# Building a minibinder around an arginine

An arginine projects from a helix of the YCII-related domain-containing protein of Nguyenibacter vanlangensis, offering a binder both a positive charge to pair with and a long stem to lean on. A 67-residue minibinder was varied against this site. All structures and binding effects described here were computed rather than measured.

Target sequence: MMITFIVKYIYNVTRSAREQVMASHRENLEQQAQSGALICAARVEGEEAGVLIYKAENREKLENILQKEPYKKNGFIEKTEISVLNPTIGFL

Starting binder: NPFSVEEILAAGGLDSPEGRARVVKRFADVLTNQKAPPSLKAEIRAYLAENPSLEQDVEDYLDYLSV

This is the structural model for those sequences.
Amino acid sequence: MMITFIVKYIYNVTRSAREQVMASHRENLEQQAQSGALICAARVEGEEAGVLIYKAENREKLENILQKEPYKKNGFIEKTEISVLNPTIGFL
Amino acid sequence: NPFSVEEILAAGGLDSPEGRARVVKRFADVLTNQKAPPSLKAEIRAYLAENPSLEQDVEDYLDYLSV
Repeated sequence: MMITFIVKYIYNVTRSAREQVMASHRENLEQQAQSGALICAARVEGEEAGVLIYKAENREKLENILQKEPYKKNGFIEKTEISVLNPTIGFL
Repeated sequence: NPFSVEEILAAGGLDSPEGRARVVKRFADVLTNQKAPPSLKAEIRAYLAENPSLEQDVEDYLDYLSV
């Protein structure tokens, strides 16, 4: 049984400061999308933030996935917000 | 790596939409890669500073790629 999570990364630096790590960041996300764990990832217009939709068995499995994030390893993420989504209109 | 800004421009060509898109993508590939030579990144940025229309295209593409 898979749980749908919304994850928001709040960055402590601008896109230009993250730029040189962006290829590694995107490669990590693309591998997660290919495996079926990452459903979508989007930049947040007007903020230094990203929003990601995941499917994982539980919070612990999700946390293991998020642990590999290159932006986290480089210290660019000020805060990670994680919530469970239960869609009532539409579907994910 | 033998690539320079001059080689990237020659391989893509700024006179067609397709060539310009290849140049933009190639610049972005270098700029976003932590292992690319810092001197090449600096050369790209110096070139873009003198070419504002192309710089805007690269910035738009980098923003599109950001998450």

In the starting model, Glu59, Leu62 and Asp63 of the binder's fourth helix surrounded that arginine, Arg15. The binder's second helix lay beside target Glu19, Met22 and Ala23, while its tail reached the target's strands. Each variant was made from the current lead, initially this design.

## The fourth helix, second helix and tail

Asp63→Asn/Ser66→Ala altered an aspartate that paired with target Arg15 and made a backbone hydrogen bond to Arg43, plus a tail serine that grazed the site. The binder's predicted hold was far weaker, and no reliable bound arrangement emerged. Losing the charge beside Arg15 is a plausible cause, though neither substitution was tested alone.

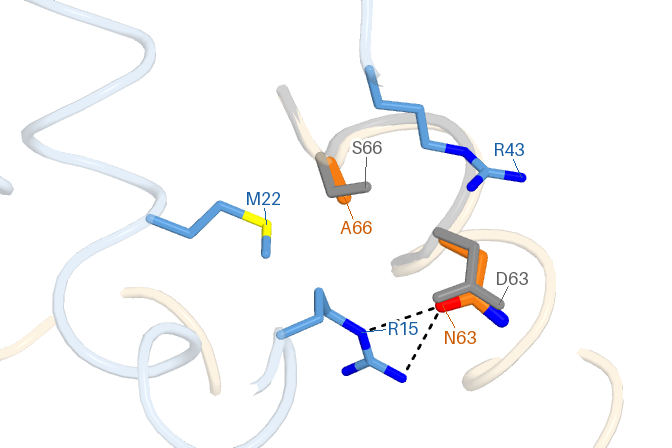
Ser66→Ala/Asp63→Asn with target Arg15, Met22 and Arg43, showing old side chains in gray, new ones in orange and target residues in blue. These views use one predicted model apiece and draw its polar contacts as dashes; the description keeps to bonds found in a majority of the models.

Leu31→Ala/Thr32→Leu/Leu62→Glu changed residues that rested against target Glu19, Met22 and Ala23, and Arg15, respectively. Predicted binding dropped sharply, and the binder could not be placed with confidence. The combination may have disturbed packing along both helices.

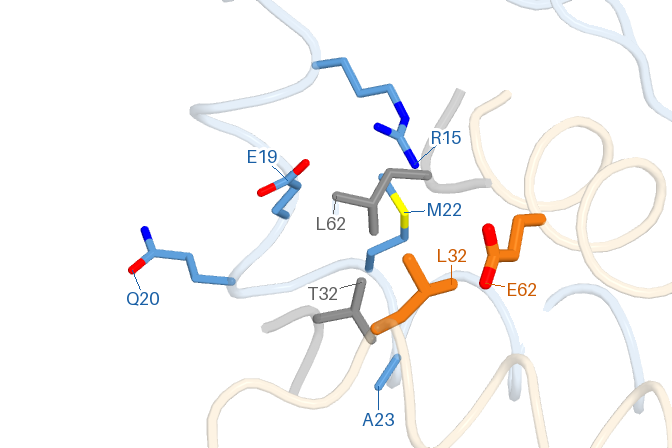
Thr32→Leu/Leu62→Glu with target Arg15, Glu19, Met22 and Ala23.

Lys41→Met/Val67→Leu replaced a third-helix lysine that brushed target Gln20 and the terminal valine, nestled against target His25, Ala41 and Ala42. Modelled affinity sank below the current lead's. Met41 settled against Gln20 and Leu67 additionally reached target Leu29 and Tyr71, but binder Leu31 lost its packing against Glu19. A larger terminal residue may have shifted the fit.

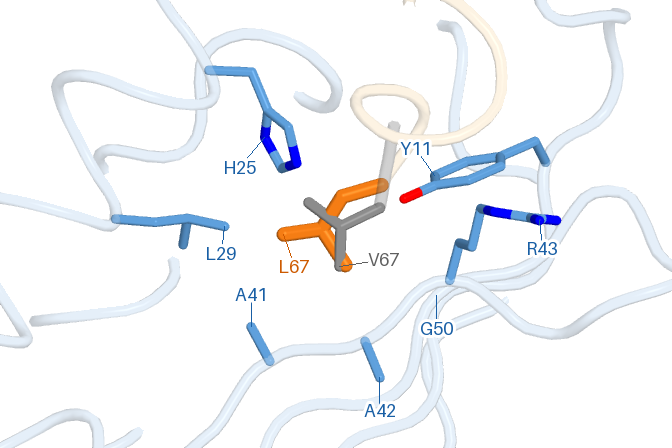
Val67→Leu with target Tyr11, His25, Leu29, Ala41 and Ala42.

Leu31→Lys/Glu43→Ala/Ser66→Asp changed the leucine against target Glu19, a third-helix glutamate with no steady contact, and the loosely engaged tail serine. This variant was predicted to bind far more tightly and became the current lead. Lys31 formed a salt bridge with Glu19, while binder Arg45 lost its own. Asp66 paired with target Arg18 and lay against Arg15, Met22 and Arg43. Better charge matching probably helped, despite target Glu48 sitting near Asp66.

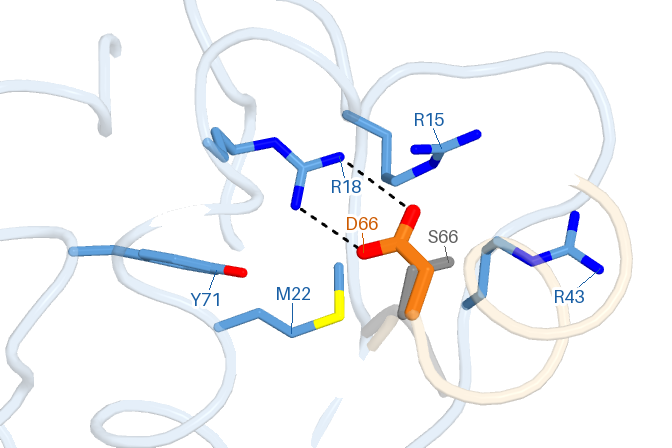
Ser66→Asp with target Arg15, Arg18, Met22 and Arg43.

Leu62→Met/Asp66→Tyr/Val67→Tyr replaced the leucine on target Arg15, the new partner of Arg18, and the valine now against Leu29, Ala41 and Ala42. Computed engagement was greatly reduced, with no dependable placement. The tyrosines removed a charge and may have overcrowded the tail.

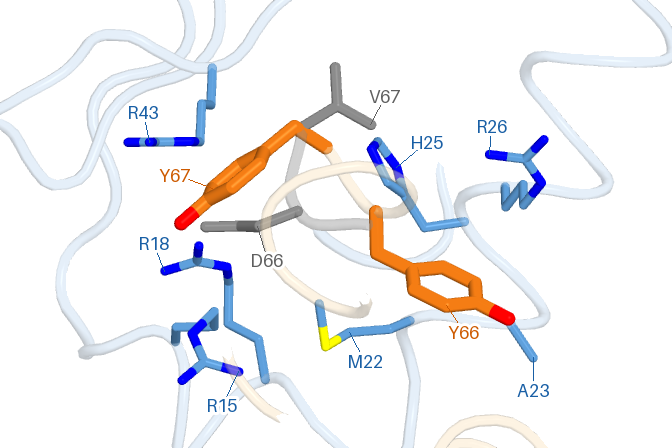
Val67→Tyr/Asp66→Tyr with target Arg15, Arg18, His25 and Arg43.

## The middle loop and the residues around target Arg15

Lys31→Leu/Gln34→Glu/Glu59→Asp changed the partners of target Glu19, Gln20 and Arg15, respectively. Predicted association seemed to hold, and the lead was kept. Glu34 preserved the loop's backbone hydrogen bond, and Asp59 preserved the salt bridge. Leu31 hardly reached Glu19, but binder Arg45 paired with it again, perhaps compensating.

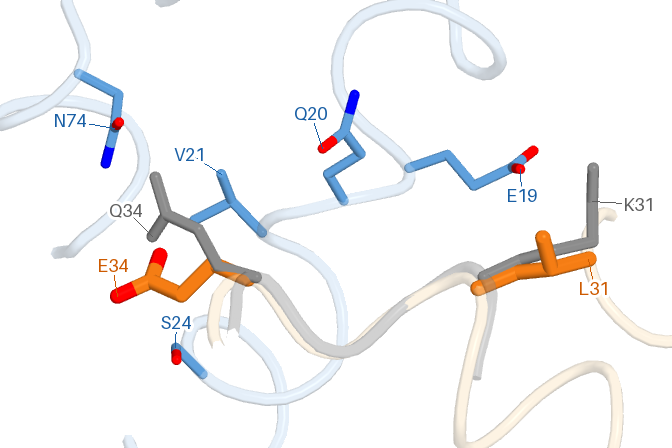
Gln34→Glu/Lys31→Leu with target Glu19, Gln20 and Asn74.

Asn33→Tyr/Glu59→Trp/Val67→Glu altered a loop residue skimming target Gln20 and Ala23, an acid paired with Arg15, and the valine against the strands. The modelled hold was far weaker, leaving no trustworthy structure. Removing Arg15's partner and putting a charge on a nonpolar patch could both have contributed.

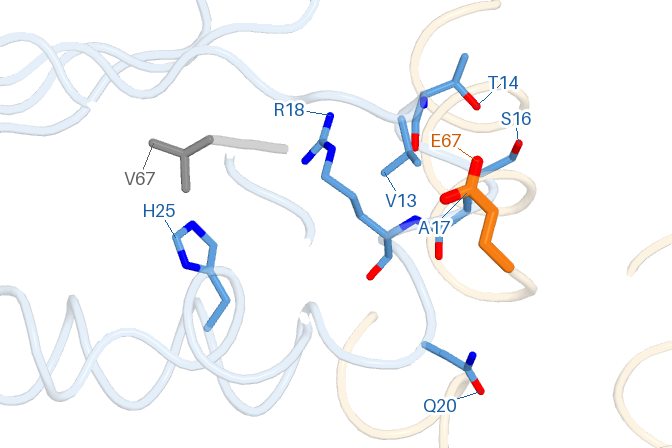
Val67→Glu, overlaid on the earlier design's pose, with target Val13, Arg18, Gln20 and His25.

Glu59→Arg/Val67→Ile reversed the charge facing target Arg15 and enlarged the valine beside Ala41 and Ala42. Predicted binding dropped steeply, and the binder's position became uncertain. Repulsion between arginines is a reasonable inference, although isoleucine may also have fitted poorly.

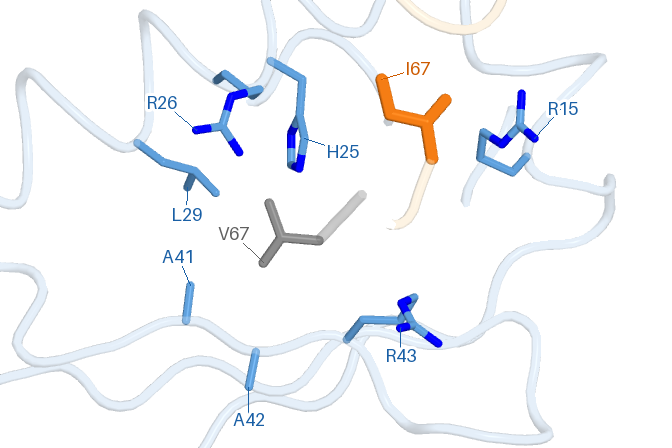
Val67→Ile, overlaid on the earlier design's pose, with target His25, Leu29, Ala41 and Ala42.

Asn33→Gln/Glu59→Gly/Leu62→Phe changed the lightly touching loop residue along with the glutamate and leucine on target Arg15. Computed affinity fell far below the current lead's, without a convincing complex. Glycine removes the charge and tends to destabilize helices, while phenylalanine may have crowded the arginine.

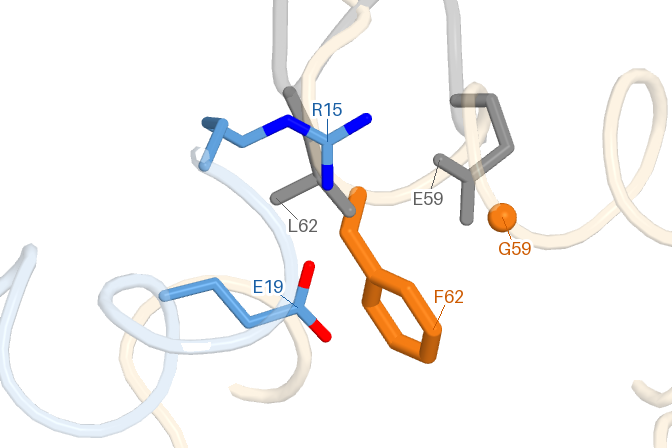
Leu62→Phe/Glu59→Gly, overlaid on the earlier design's pose, with target Arg15 and Glu19.

Glu59→Gln/Asp63→Gln/Leu65→Phe neutralized the acids paired with target Arg15 and enlarged the fourth-helix leucine resting on target Arg26. The variant was expected to bind much less tightly, and its placement was unresolved. Glutamine can hydrogen-bond but cannot form a salt bridge, so polarity alone may not satisfy Arg15.

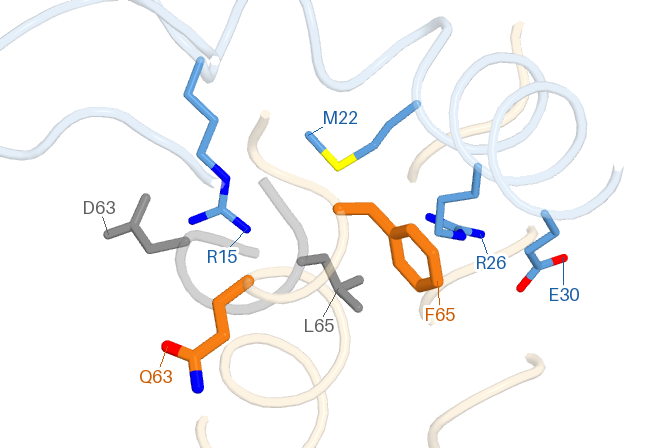
Leu65→Phe/Asp63→Gln with target Arg15, Met22, Arg26 and Glu30.

Gln34→Glu/Glu59→Asp revisited the partners of target Gln20 and Arg15, this time retaining binder Lys31. Predicted engagement was comparable to that of the lead, which stayed in place. The backbone bond and salt bridge again survived, suggesting that either acid serves at position 59. Since this pair fared similarly with Leu31, the lysine appeared dispensable here.

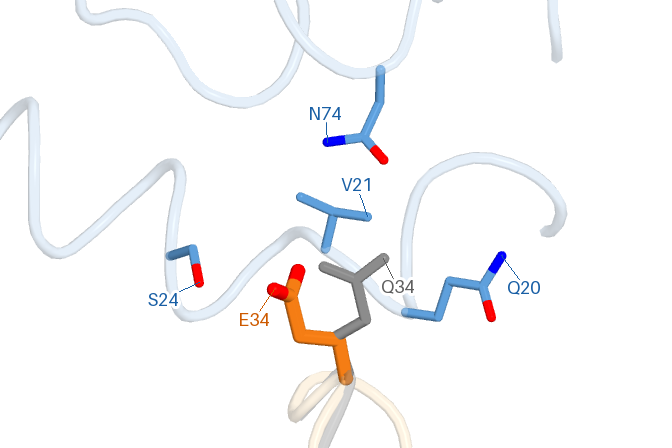
Gln34→Glu with target Gln20, Val21, Ser24 and Asn74.

## The binder's helices and the arginine-rich patch

Arg26→Leu/Ala28→Val changed two residues in the binder's second helix, neither in steady contact with the target. Modelled association improved, and this became the current lead. The new residues made no steady contact either, so the contacts do not explain the gain. Greater hydrophobicity might have supported the binder's own fold.

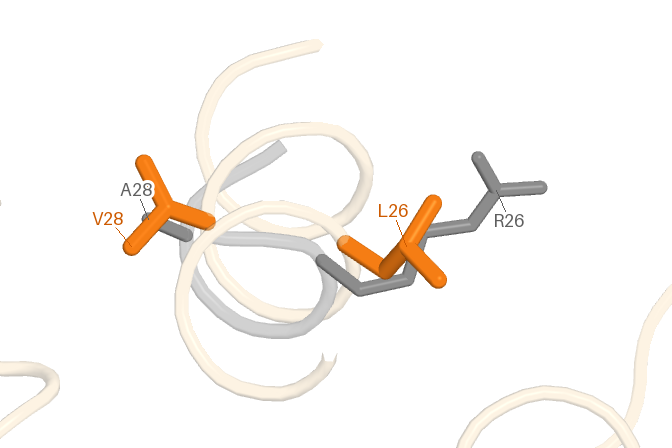
Arg26→Leu/Ala28→Val in the binder, with no target residue close enough to draw.

Lys41→Arg/Asp66→Arg replaced the lysine grazing target Gln20 and the aspartate paired with Arg18. The predicted hold was far weaker. Although Arg41 packed against Gln20, Arg66 lost the salt bridge and brought positive charge beside target Arg43. Binder Asp63 also lost its pairing with Arg15, and Val67 let go of His25 and Ala42, suggesting that repulsion unsettled the whole tail.

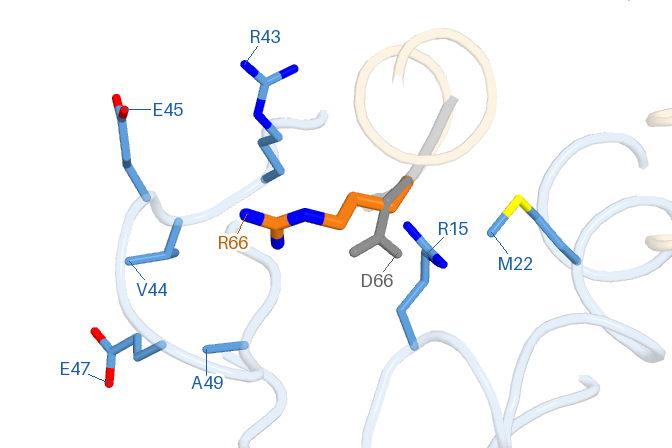
Asp66→Arg with target Arg15, Met22, Arg43 and Glu45.

Lys41→Leu/Glu59→Tyr/Leu65→Val changed that same lysine, an acid on target Arg15, and the leucine on target Arg26. Computed binding dropped sharply. Leu41 lay against Gln20 and Val65 retained the Arg26 contacts, but Tyr59 only skimmed Arg15. The missing salt bridge is the likeliest cause, apparently outweighing new hydrogen bonds from the middle loop.

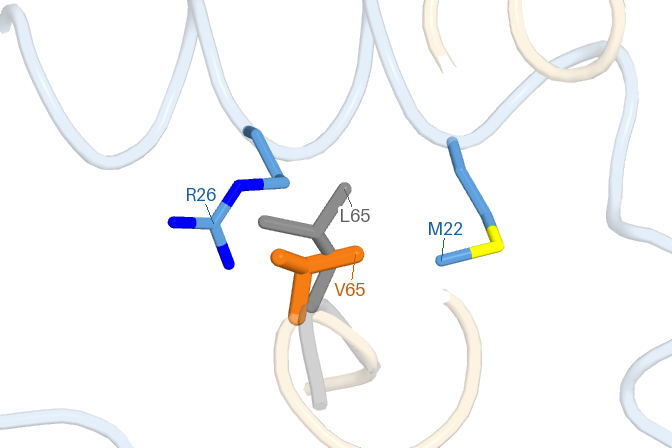
Leu65→Val with target Met22 and Arg26.

Asn33→Arg/Leu62→Val/Asp63→Val altered the loop residue near target Ala23, the leucine against Arg15 and Glu19, and Arg15's aspartate partner. Predicted affinity sank below the current lead's. Arg33 gained a salt bridge with target Glu27, and both valines touched Arg15, but the charge pairing at position 63 was gone. That loss, or valine's poor suitability for helices, may explain the decline.

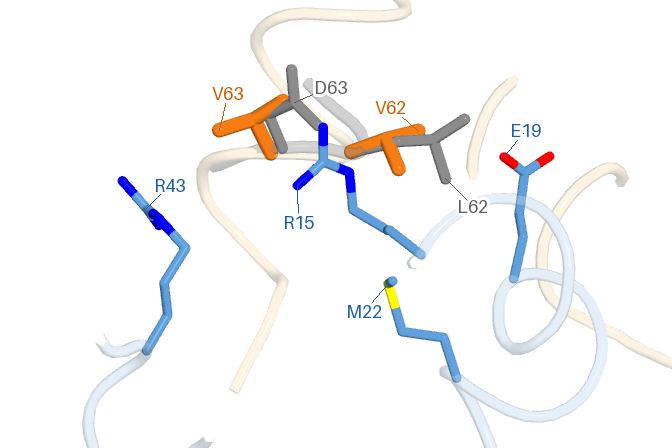
Leu62→Val/Asp63→Val with target Arg15, Glu19, Met22 and Arg43.

Val24→Ile/Pro38→Ala/Glu50→Ala changed positions in the binder's second and third helices that lacked steady target contacts. The variant was expected to bind about as well as the lead and was not carried forward. The replacements also stayed off the interface, probably explaining their tolerance.

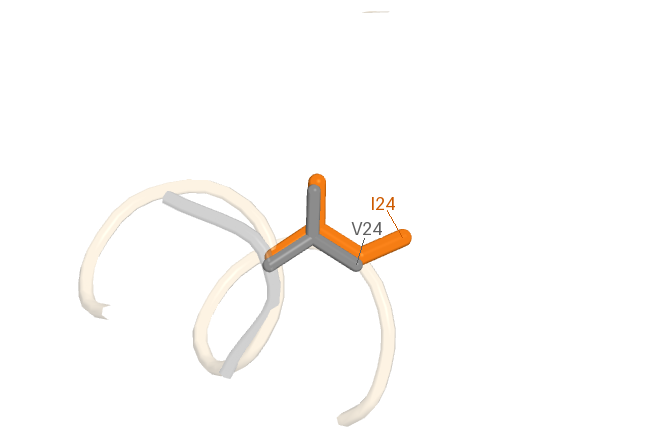
Val24→Ile in the binder, with no target residue close enough to draw.

## Beside target Glu19 and Gln20

Lys31→Glu/Glu59→Lys swapped the charges paired with target Glu19 and Arg15. Modelled engagement was greatly reduced. Glu31 now faced another acid, and Lys59 scarcely reached Arg15. The binder's net charge was unchanged, suggesting that what mattered was where each charge sat.

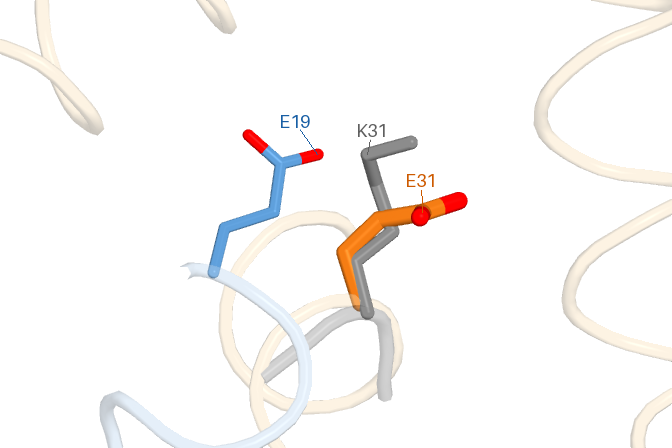
Lys31→Glu with target Glu19.

Lys31→Ile/Gln34→Arg replaced the partner of target Glu19 and the loop glutamine hydrogen-bonded to Gln20 and Asn74. Predicted association deteriorated. Arg34 kept those bonds, Ile31 rested against Glu19, and binder Arg45 took over the salt bridge. Because leucine had been tolerated at position 31 with a similar handover, these contacts offer no clear explanation.

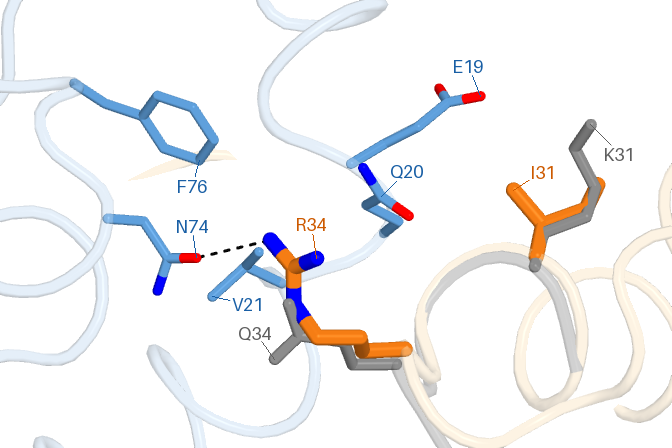
Gln34→Arg/Lys31→Ile with target Glu19, Gln20, Asn74 and Phe76.

## The whole interface

The best design combined Leu31→Lys/Glu43→Ala/Ser66→Asp with Arg26→Leu/Ala28→Val. It was predicted to bind far better than the starting binder, with a confidently modelled interface.

Final binder: NPFSVEEILAAGGLDSPEGRARVVKLFVDVKTNQKAPPSLKAAIRAYLAENPSLEQDVEDYLDYLDV

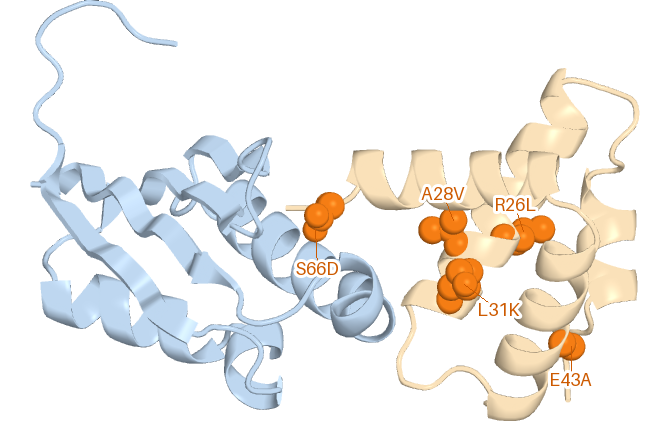
The final complex, with the target in pale blue, the binder in pale orange and side chains that differ from the start as orange spheres.

Above all, the predictions favor acids facing the target's arginines: glutamate or aspartate at binder position 59 and aspartate at 63 for Arg15, and aspartate at 66 for Arg18. Around them, they favor modest aliphatic side chains, with Leu62 against target Arg15, Leu65 against target Arg26, and Val67 against Leu29, Ala41 and Ala42.

Backbone hydrogen bonds tie binder Thr32 to target Ala23, Gln34 to Gln20, and Val67 to Tyr11 and His25. Lysine at binder position 31 complements target Glu19, though leucine was tolerated. Away from the interface, binder Leu26 and Val28 are favored as a pair.

The predictions argue against neutralizing or reversing the acids at 59, 63 and 66, enlarging the terminal valine, or facing target Glu19 with an acid at 31. Because substitutions came in groups, these preferences are firmest where they recurred, as with the negative charge beside target Arg15.